The target is a STAS domain-containing protein from Actinomycetes.

Target sequence: MPLFRHHRRRSGPVPSSGREVVRLRGDLDARTVGRTGRHLLRMIEKGPDVLEVDLTELRHLSPVGCAAFFTAVRAARVRGTRLIITHPSDQARTAMRQIGLTYALTRWETGTR

Starting minibinder sequence: MTELERQKKKFIKIMKKQGYPDKDINKAASYFRGFVKAEDGNYEKAFEIMEIVVEFYAKKSKKKNGEEEEEEQ

Predicted structure:
Amino acid sequence: MPLFRHHRRRSGPVPSSGREVVRLRGDLDARTVGRTGRHLLRMIEKGPDVLEVDLTELRHLSPVGCAAFFTAVRAARVRGTRLIITHPSDQARTAMRQIGLTYALTRWETGTR
Amino acid sequence: MTELERQKKKFIKIMKKQGYPDKDINKAASYFRGFVKAEDGNYEKAFEIMEIVVEFYAKKSKKKNGEEEEEEQ
Repeated sequence: MPLFRHHRRRSGPVPSSGREVVRLRGDLDARTVGRTGRHLLRMIEKGPDVLEVDLTELRHLSPVGCAAFFTAVRAARVRGTRLIITHPSDQARTAMRQIGLTYALTRWETGTR
Repeated sequence: MTELERQKKKFIKIMKKQGYPDKDINKAASYFRGFVKAEDGNYEKAFEIMEIVVEFYAKKSKKKNGEEEEEEQ
């Protein structure tokens, strides 16, 4: 919704080298994993050089909720987008470790190995 | 049985045919419903991602033998 019809959202974020940030909030679990996966895919389809998934405000991440990140990692690889996950809580890191998300990120990043 | 259950059994059978240990397959399959939801009901895409999870569990099992290549870092 433009303020004065001259508002241009792109004057800031877009020129900054194709970096997109998605901030996740609330819970990422079996109830929300589908919606979150679709959201991340839409952001990747924009073709950014980097997609940052910021977990600062994510209150809970279940192991199954990490499936959205697996979906995003695969899509990012296809598009040439570097996907990074930032500011995970201790609880979130435990869930990511339990499901093997770090392995998937490393495997995707080093597809040449 | 439900379509979900049929597809989960199909996934398990495919992973066994590829030679993964039952323990690692069953652990990954416990997340099957969630991965299907993440792929918007697309079982084929869910299978592809879940194989990575099975592979992860299988590699962790082999890690105590010290022969996997990406372990260095």

All structures and binding effects described here are computed predictions, not measurements.

## Candidate 1: positions 37 and 56

With arginine in place of Lys37 and serine in place of Phe56, the binder is predicted to bind far more weakly than the starting design, which remains the reference. Arg37 trades contact with target Val33 for a hydrogen bond to the Ala30 backbone. Phe56 lies against target Ile99, Gly100 and Tyr103, whereas serine reaches only Tyr103, so lost nonpolar contact is a likely cost.

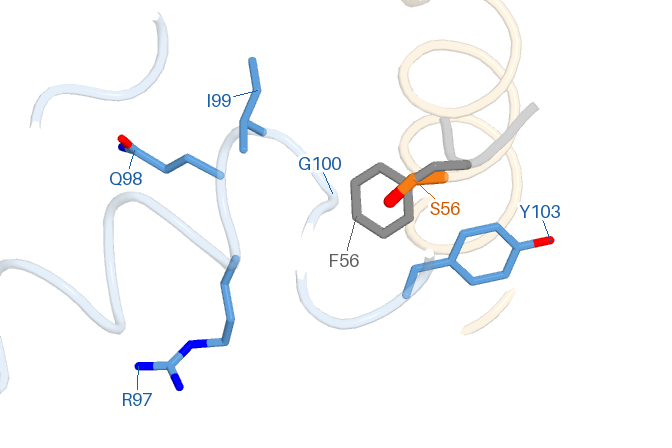
Serine (orange) in place of binder Phe56 (gray), with target residues including Ile99, Gly100 and Tyr103 in blue. Dashes in these pictures mark polar contacts in a single prediction; the text goes by what most predictions agree on, which may be fewer bonds.

## Candidate 2: positions 34 and 55

Methionine in place of Gly34 and aspartate in place of Glu55 are expected to hurt. In binder helix 2, methionine adds packing against target Ala30 and Val64. In helix 3, the shorter aspartate keeps the hydrogen bond to target Tyr103 and the salt bridge to Arg107, but no longer packs against that arginine. Either substitution could be responsible.

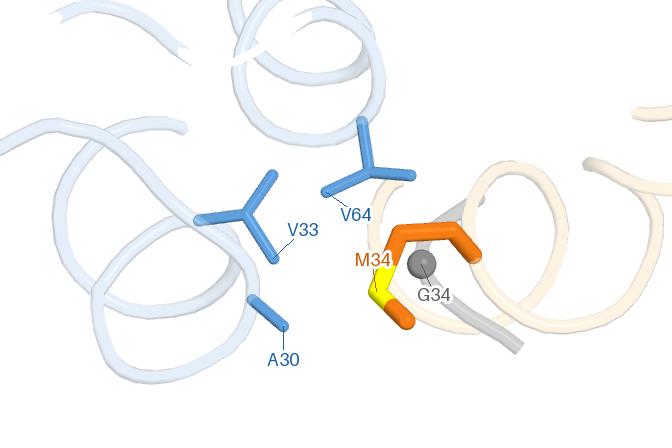
Methionine in place of binder Gly34, with target Ala30, Val33 and Val64.

## Candidate 3: positions 35 and 56

Tyrosine in place of Phe35, together with leucine in place of Phe56, is predicted to impair binding severely. The candidate cannot be placed reliably on the target. In the reference, Phe35 meets target Ala67, Phe70 and Ile99, a nonpolar patch that may accommodate a hydroxyl poorly.

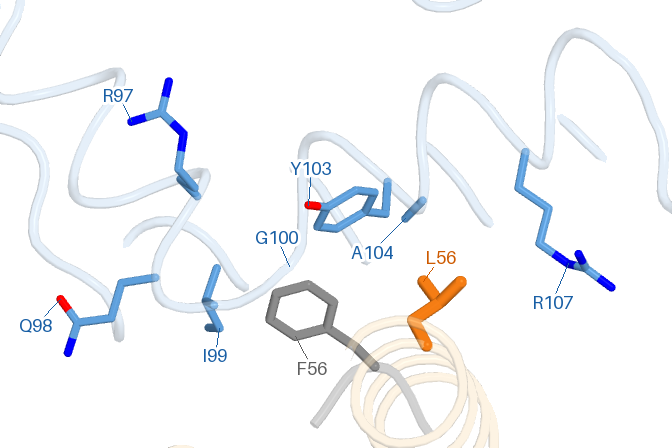
Leucine in place of binder Phe56, with target Ile99, Gly100 and Tyr103.

## Candidate 4: positions 52 and 53

Glycine in place of Ile52 and tyrosine in place of Val53 give a candidate far inferior by the score. Its binding position is uncertain. Glycine removes a side chain that rests on target Tyr103 and Ala104 and may loosen helix 3, while tyrosine may be too bulky where valine meets target Phe70.

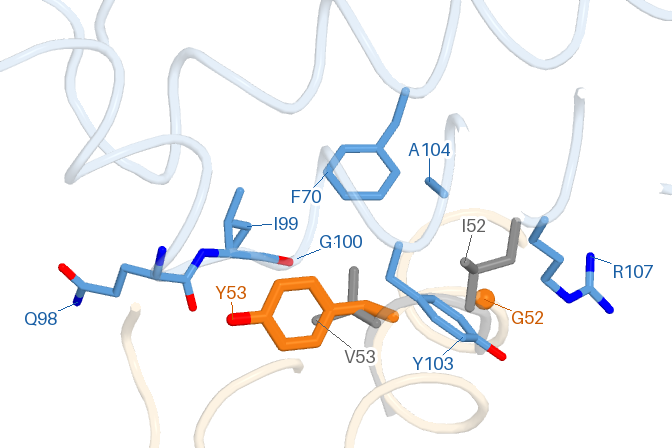
Glycine and tyrosine in place of binder Ile52 and Val53, overlaid on the reference pose, with target Phe70, Tyr103 and Ala104.

## Candidate 5: positions 35 and 38

Combining tyrosine in place of Phe35 with aspartate in place of Ala38 is expected to hurt greatly. No dependable model of the complex emerges. Both original side chains touch target Ala67, and burying polar groups beside it is plausibly costly.

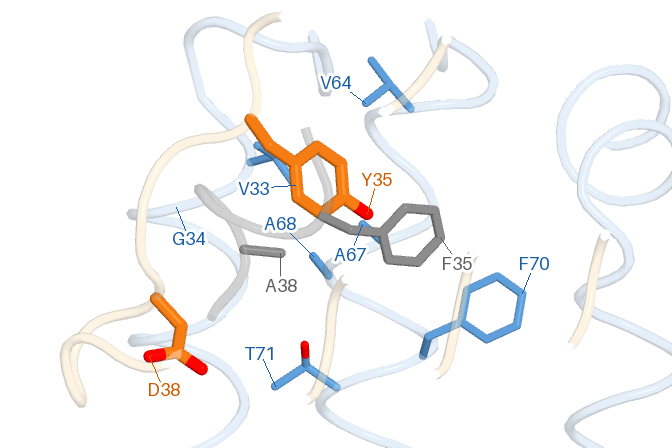
Tyrosine and aspartate in place of binder Phe35 and Ala38, overlaid on the reference pose, with target Val64, Ala67 and Phe70.

## Candidate 6: positions 40 and 49

Asparagine in place of Asp40 and alanine in place of Ile49 are predicted to improve binding greatly, and both are carried into the new reference. In the binder's loop, Asn40 packs against target Arg38 where aspartate formed a salt bridge. Ile49 touched target Phe70, Thr71 and Arg74; alanine keeps only Phe70, while binder Val53 gains contact with target Ile99. A smaller side chain may let helix 3 settle better, though neither substitution is tested alone.

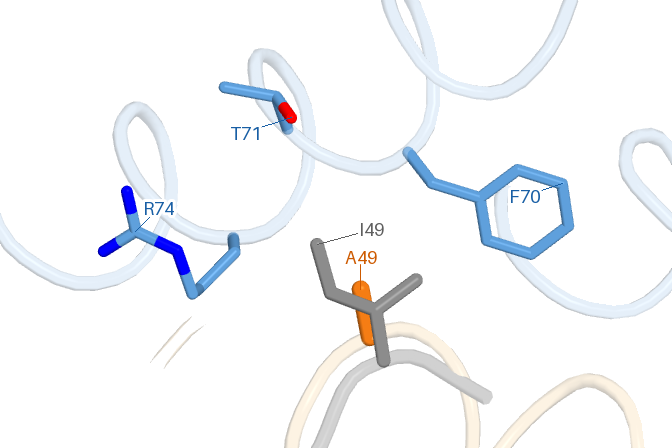
Alanine in place of binder Ile49, with target Phe70, Thr71 and Arg74.

## Candidate 7: positions 37 and 38

With isoleucine in place of Lys37 and tyrosine in place of Ala38, the candidate is predicted to bind far more weakly than the new reference. Its placement is unresolved. Isoleucine cannot reproduce the lysine's hydrogen bond to the target Ala30 backbone, present in this reference, and tyrosine probably crowds target Ala67.

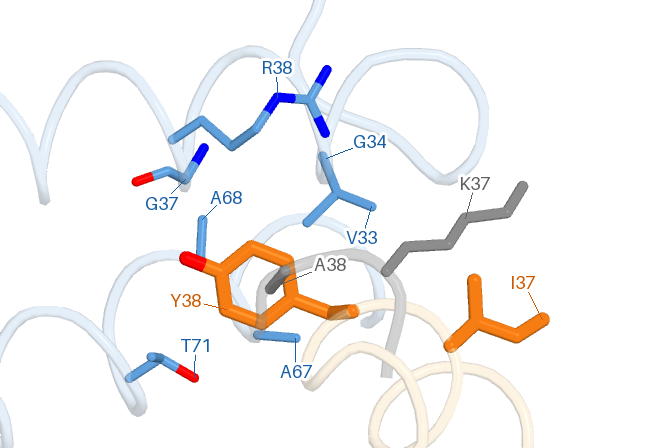
Isoleucine and tyrosine in place of binder Lys37 and Ala38, with target Val33, Ala67 and Thr71.

## Candidate 8: positions 39 and 59

Lysine in place of Glu39 and valine in place of Lys59 are far inferior by the score. No trustworthy pose is found. In the reference, Glu39 hydrogen-bonds to target Thr71 and pairs with Arg74, which might repel a lysine. Valine may also forfeit the contact between binder Lys59 and target Tyr103.

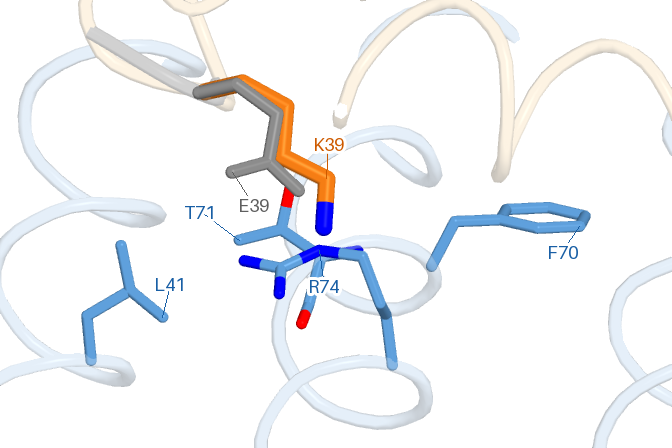
Lysine in place of binder Glu39, overlaid on the reference pose, with target Thr71 and Arg74.

## Candidate 9: positions 31 and 57

Methionine in place of Tyr31, paired with valine in place of Tyr57, is predicted to impair binding sharply. The new contacts cannot be modelled with confidence. In the reference, Tyr31 covers target Pro63, Val64 and Ile99, and Tyr57 hydrogen-bonds to the target Gln98 backbone, which a valine side chain cannot do.

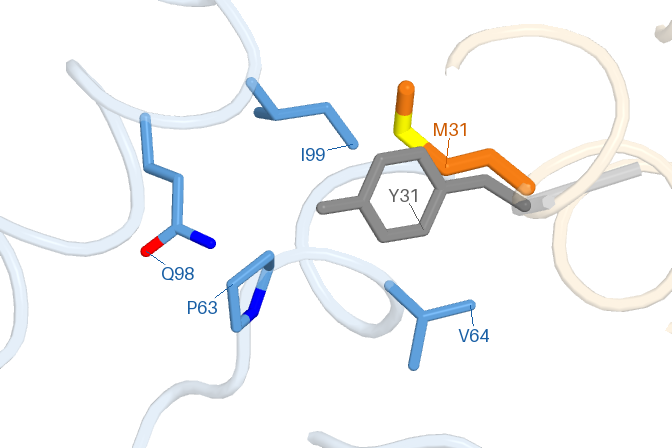
Methionine in place of binder Tyr31, overlaid on the reference pose, with target Pro63, Val64 and Ile99.

## Candidate 10: positions 38 and 56

Phenylalanine in place of Ala38 and alanine in place of Phe56 are expected to hurt badly. The binder has no convincing position on the target. The pair adds a ring beside target Ala67, where room seems scarce, and removes one from target Ile99, Gly100 and Tyr103.

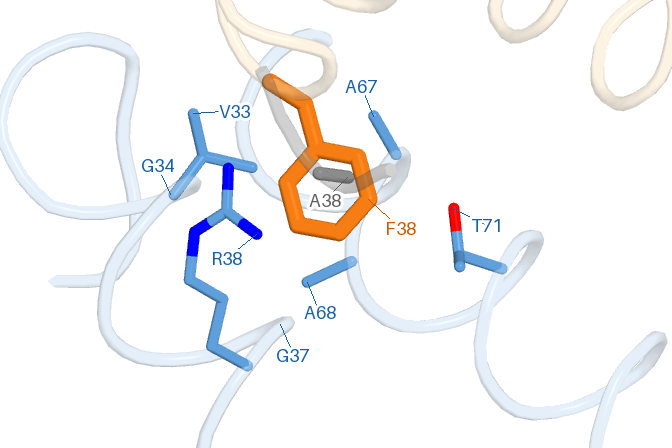
Phenylalanine in place of binder Ala38, with target Val33, Ala67 and Thr71.

## Candidate 11: positions 31 and 56

Methionine in place of Tyr31 and tyrosine in place of Phe56 leave predicted binding about the same, and the reference stands. Both keep their predecessors' packing partners. Tyr56 adds a hydrogen bond to the target Arg97 backbone, while binder Tyr57 loses its bond to target Gln98. Since Met31 is tolerated here, Val57 is the likelier problem in candidate 9.

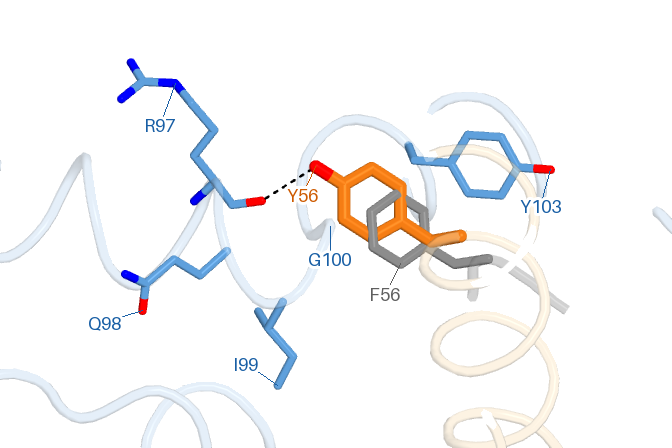
Tyrosine in place of binder Phe56, with target Arg97, Ile99 and Tyr103.

## Candidate 12: positions 56 and 59

With aspartate in place of Phe56 and leucine in place of Lys59, the candidate is predicted to bind more weakly. Leucine preserves contact with target Tyr103, but aspartate only grazes that region, probably a poor match for a small, charged group. Binder Ile52 also shifts from target Tyr103, Ala104 and Trp108 to Val73 and Arg74.

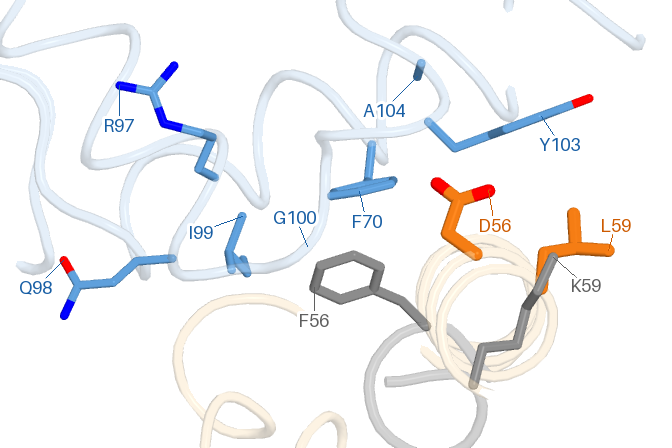
Aspartate and leucine in place of binder Phe56 and Lys59, with target Ile99, Gly100 and Tyr103.

## Candidate 13: positions 39 and 48

Valine in place of Glu39 and aspartate in place of Glu48 are superior by the score, and both join the reference. Val39 still packs against target Thr71 but gives up the hydrogen bond to it and the salt bridge to Arg74. Binder Asp48 now pairs with that arginine, which Glu48 scarcely reached, and binder Lys45 no longer holds a like charge beside it. This rearrangement of charges may explain the gain.

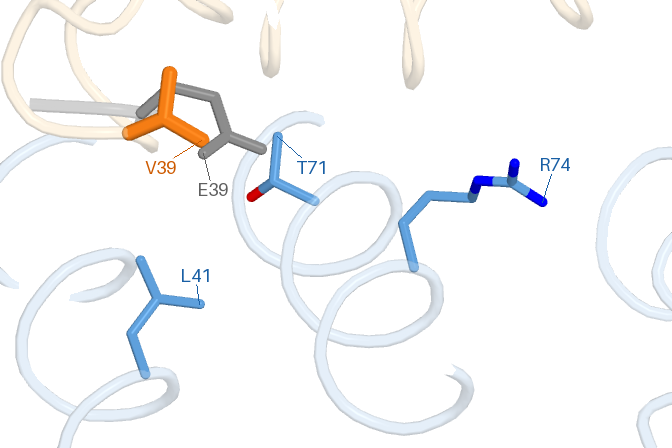
Valine in place of binder Glu39, with target Leu41, Thr71 and Arg74.

## Candidate 14: positions 40 and 59

Aspartate in place of Asn40 and arginine in place of Lys59 are predicted to impair binding. Asp40 restores the salt bridge to target Arg38, and Arg59 rests on target Tyr103 as lysine does. These contacts do not explain the decline.

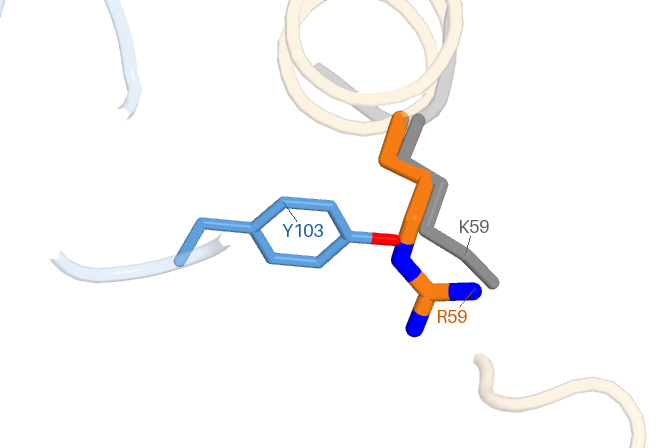
Arginine in place of binder Lys59, with target Tyr103.

## Candidate 15: positions 34 and 53

Alanine in place of Gly34, along with proline in place of Val53, is expected to hurt greatly. The predicted pose is unreliable. Proline lacks a backbone amide hydrogen and probably distorts helix 3 opposite target Phe70. Alanine adds bulk where glycine skims target Val33, Val64 and Ala67.

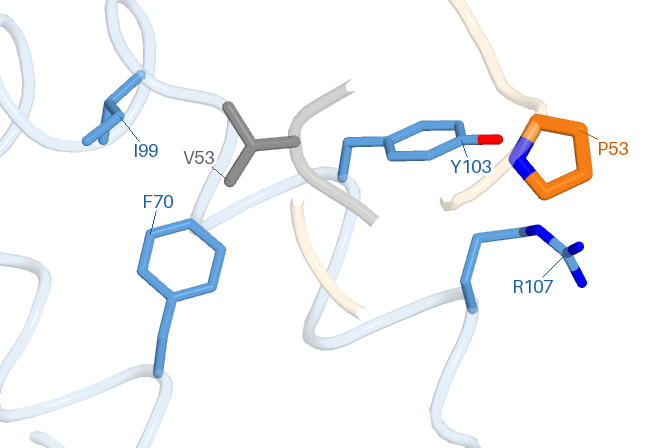
Proline in place of binder Val53, overlaid on the reference pose, with target Phe70 and Ile99.

## Candidate 16: positions 37 and 52

Glutamate in place of Lys37 and methionine in place of Ile52 make the candidate far inferior by the score. Glu37 only brushes target Val33. Ile52 nestles among target Phe70, Tyr103, Ala104, Arg107 and Trp108, whereas methionine lies against just Phe70 and Arg74, suggesting a poorer fit. Hydrogen bonds from binder Glu55 and Tyr57 to the target also disappear.

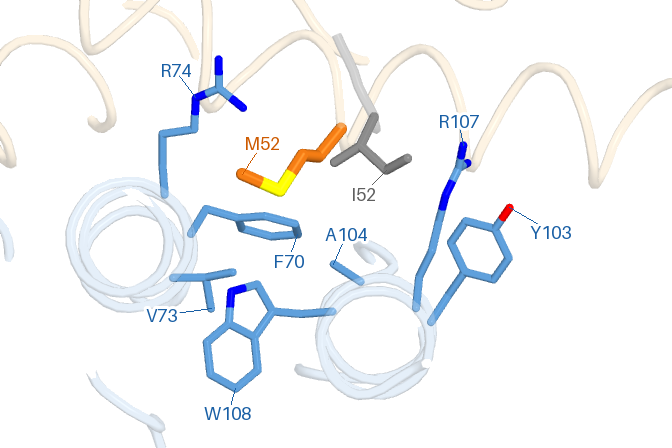
Methionine in place of binder Ile52, with target Phe70, Arg74, Tyr103 and Trp108.

## Candidate 17: positions 35 and 40

With serine in place of Phe35 and aspartate in place of Asn40, the candidate is predicted to bind much more weakly. It adopts a different pose, with Ser35 just grazing target Ala30 and Val64 and Asp40 pairing with target Arg31. This suggests that the Phe35 ring helps anchor the binder on target Ala67, Phe70 and Ile99.

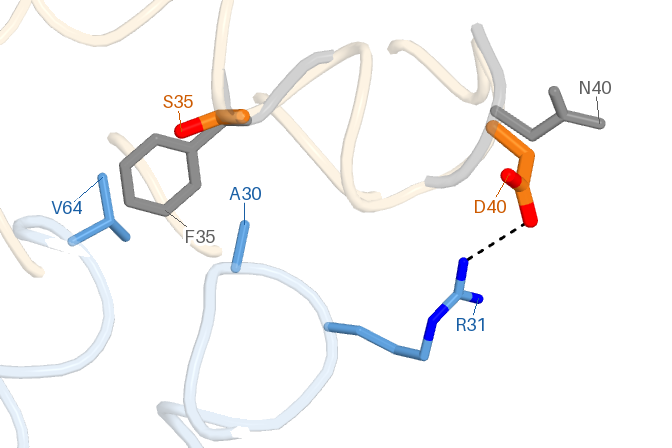
Serine and aspartate in place of binder Phe35 and Asn40, with the reference overlaid on the new pose beside target Ala30, Arg31 and Val64.

## Candidate 18: positions 45 and 52

Alanine in place of Lys45 and methionine in place of Ile52 are expected to hurt. Neither residue at position 45 makes much contact. Met52 again leaves the target pocket around Tyr103 and Trp108, resting on Phe70, Val73 and Arg74, and binder Glu55 loses its hold on target Tyr103. The repeated pattern points to methionine as the likely cause.

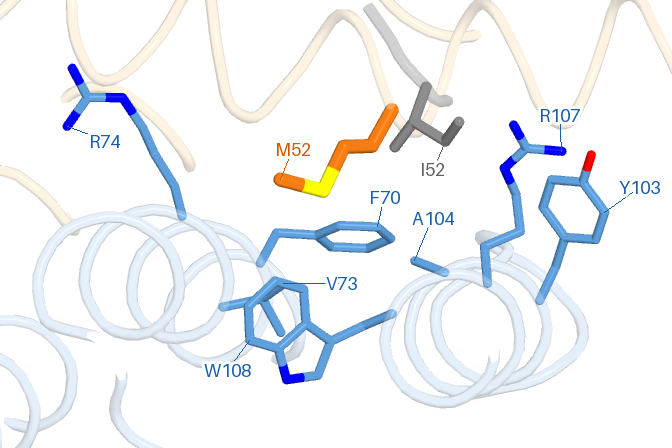
Methionine in place of binder Ile52, with target Phe70, Val73, Arg74 and Tyr103.

## What the target wants from a binder

The best design is candidate 13, predicted to bind far more tightly than the start, with a confidently modelled interface. It carries Val39, Asn40, Asp48 and Ala49.

Final sequence: MTELERQKKKFIKIMKKQGYPDKDINKAASYFRGFVKAVNGNYEKAFDAMEIVVEFYAKKSKKKNGEEEEEEQ

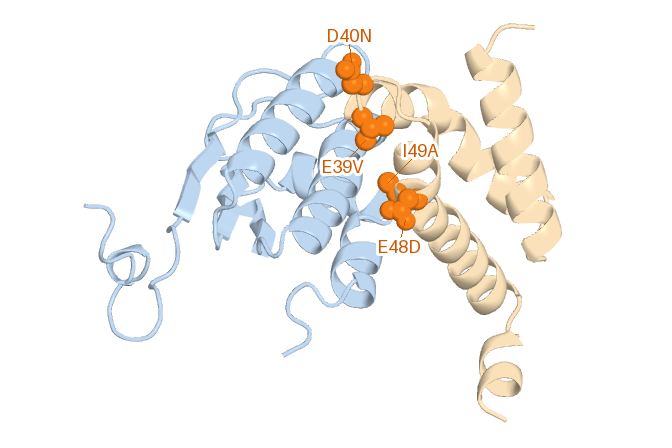
The final complex, with the target pale blue, the binder pale orange and side chains that differ from the start as orange spheres.

Because substitutions come in pairs, preferences at single positions are inferences. The predictions favor nonpolar coverage of target Ala67, Phe70, Ile99 and Tyr103, using phenylalanine at binder position 35, isoleucine at 52, valine at 53 and an aromatic ring at 56. Position 31 appears to accept tyrosine or methionine, while 34, 38 and 49 fare best when small.

Around this core, they favor binder Val39 against target Thr71, neutral Asn40 beside target Arg38, and Asp48 and Glu55 paired with target Arg74 and Arg107, respectively. They also favor keeping the binder's lysines at 37 and 59, and its Tyr57 within reach of the target Gln98 backbone.

The predictions disfavor binders with bulk or charge at 38, a hydroxyl-bearing residue at 35, lysine at 39, glycine or methionine at 52, proline or tyrosine at 53, or a nonaromatic residue at 56.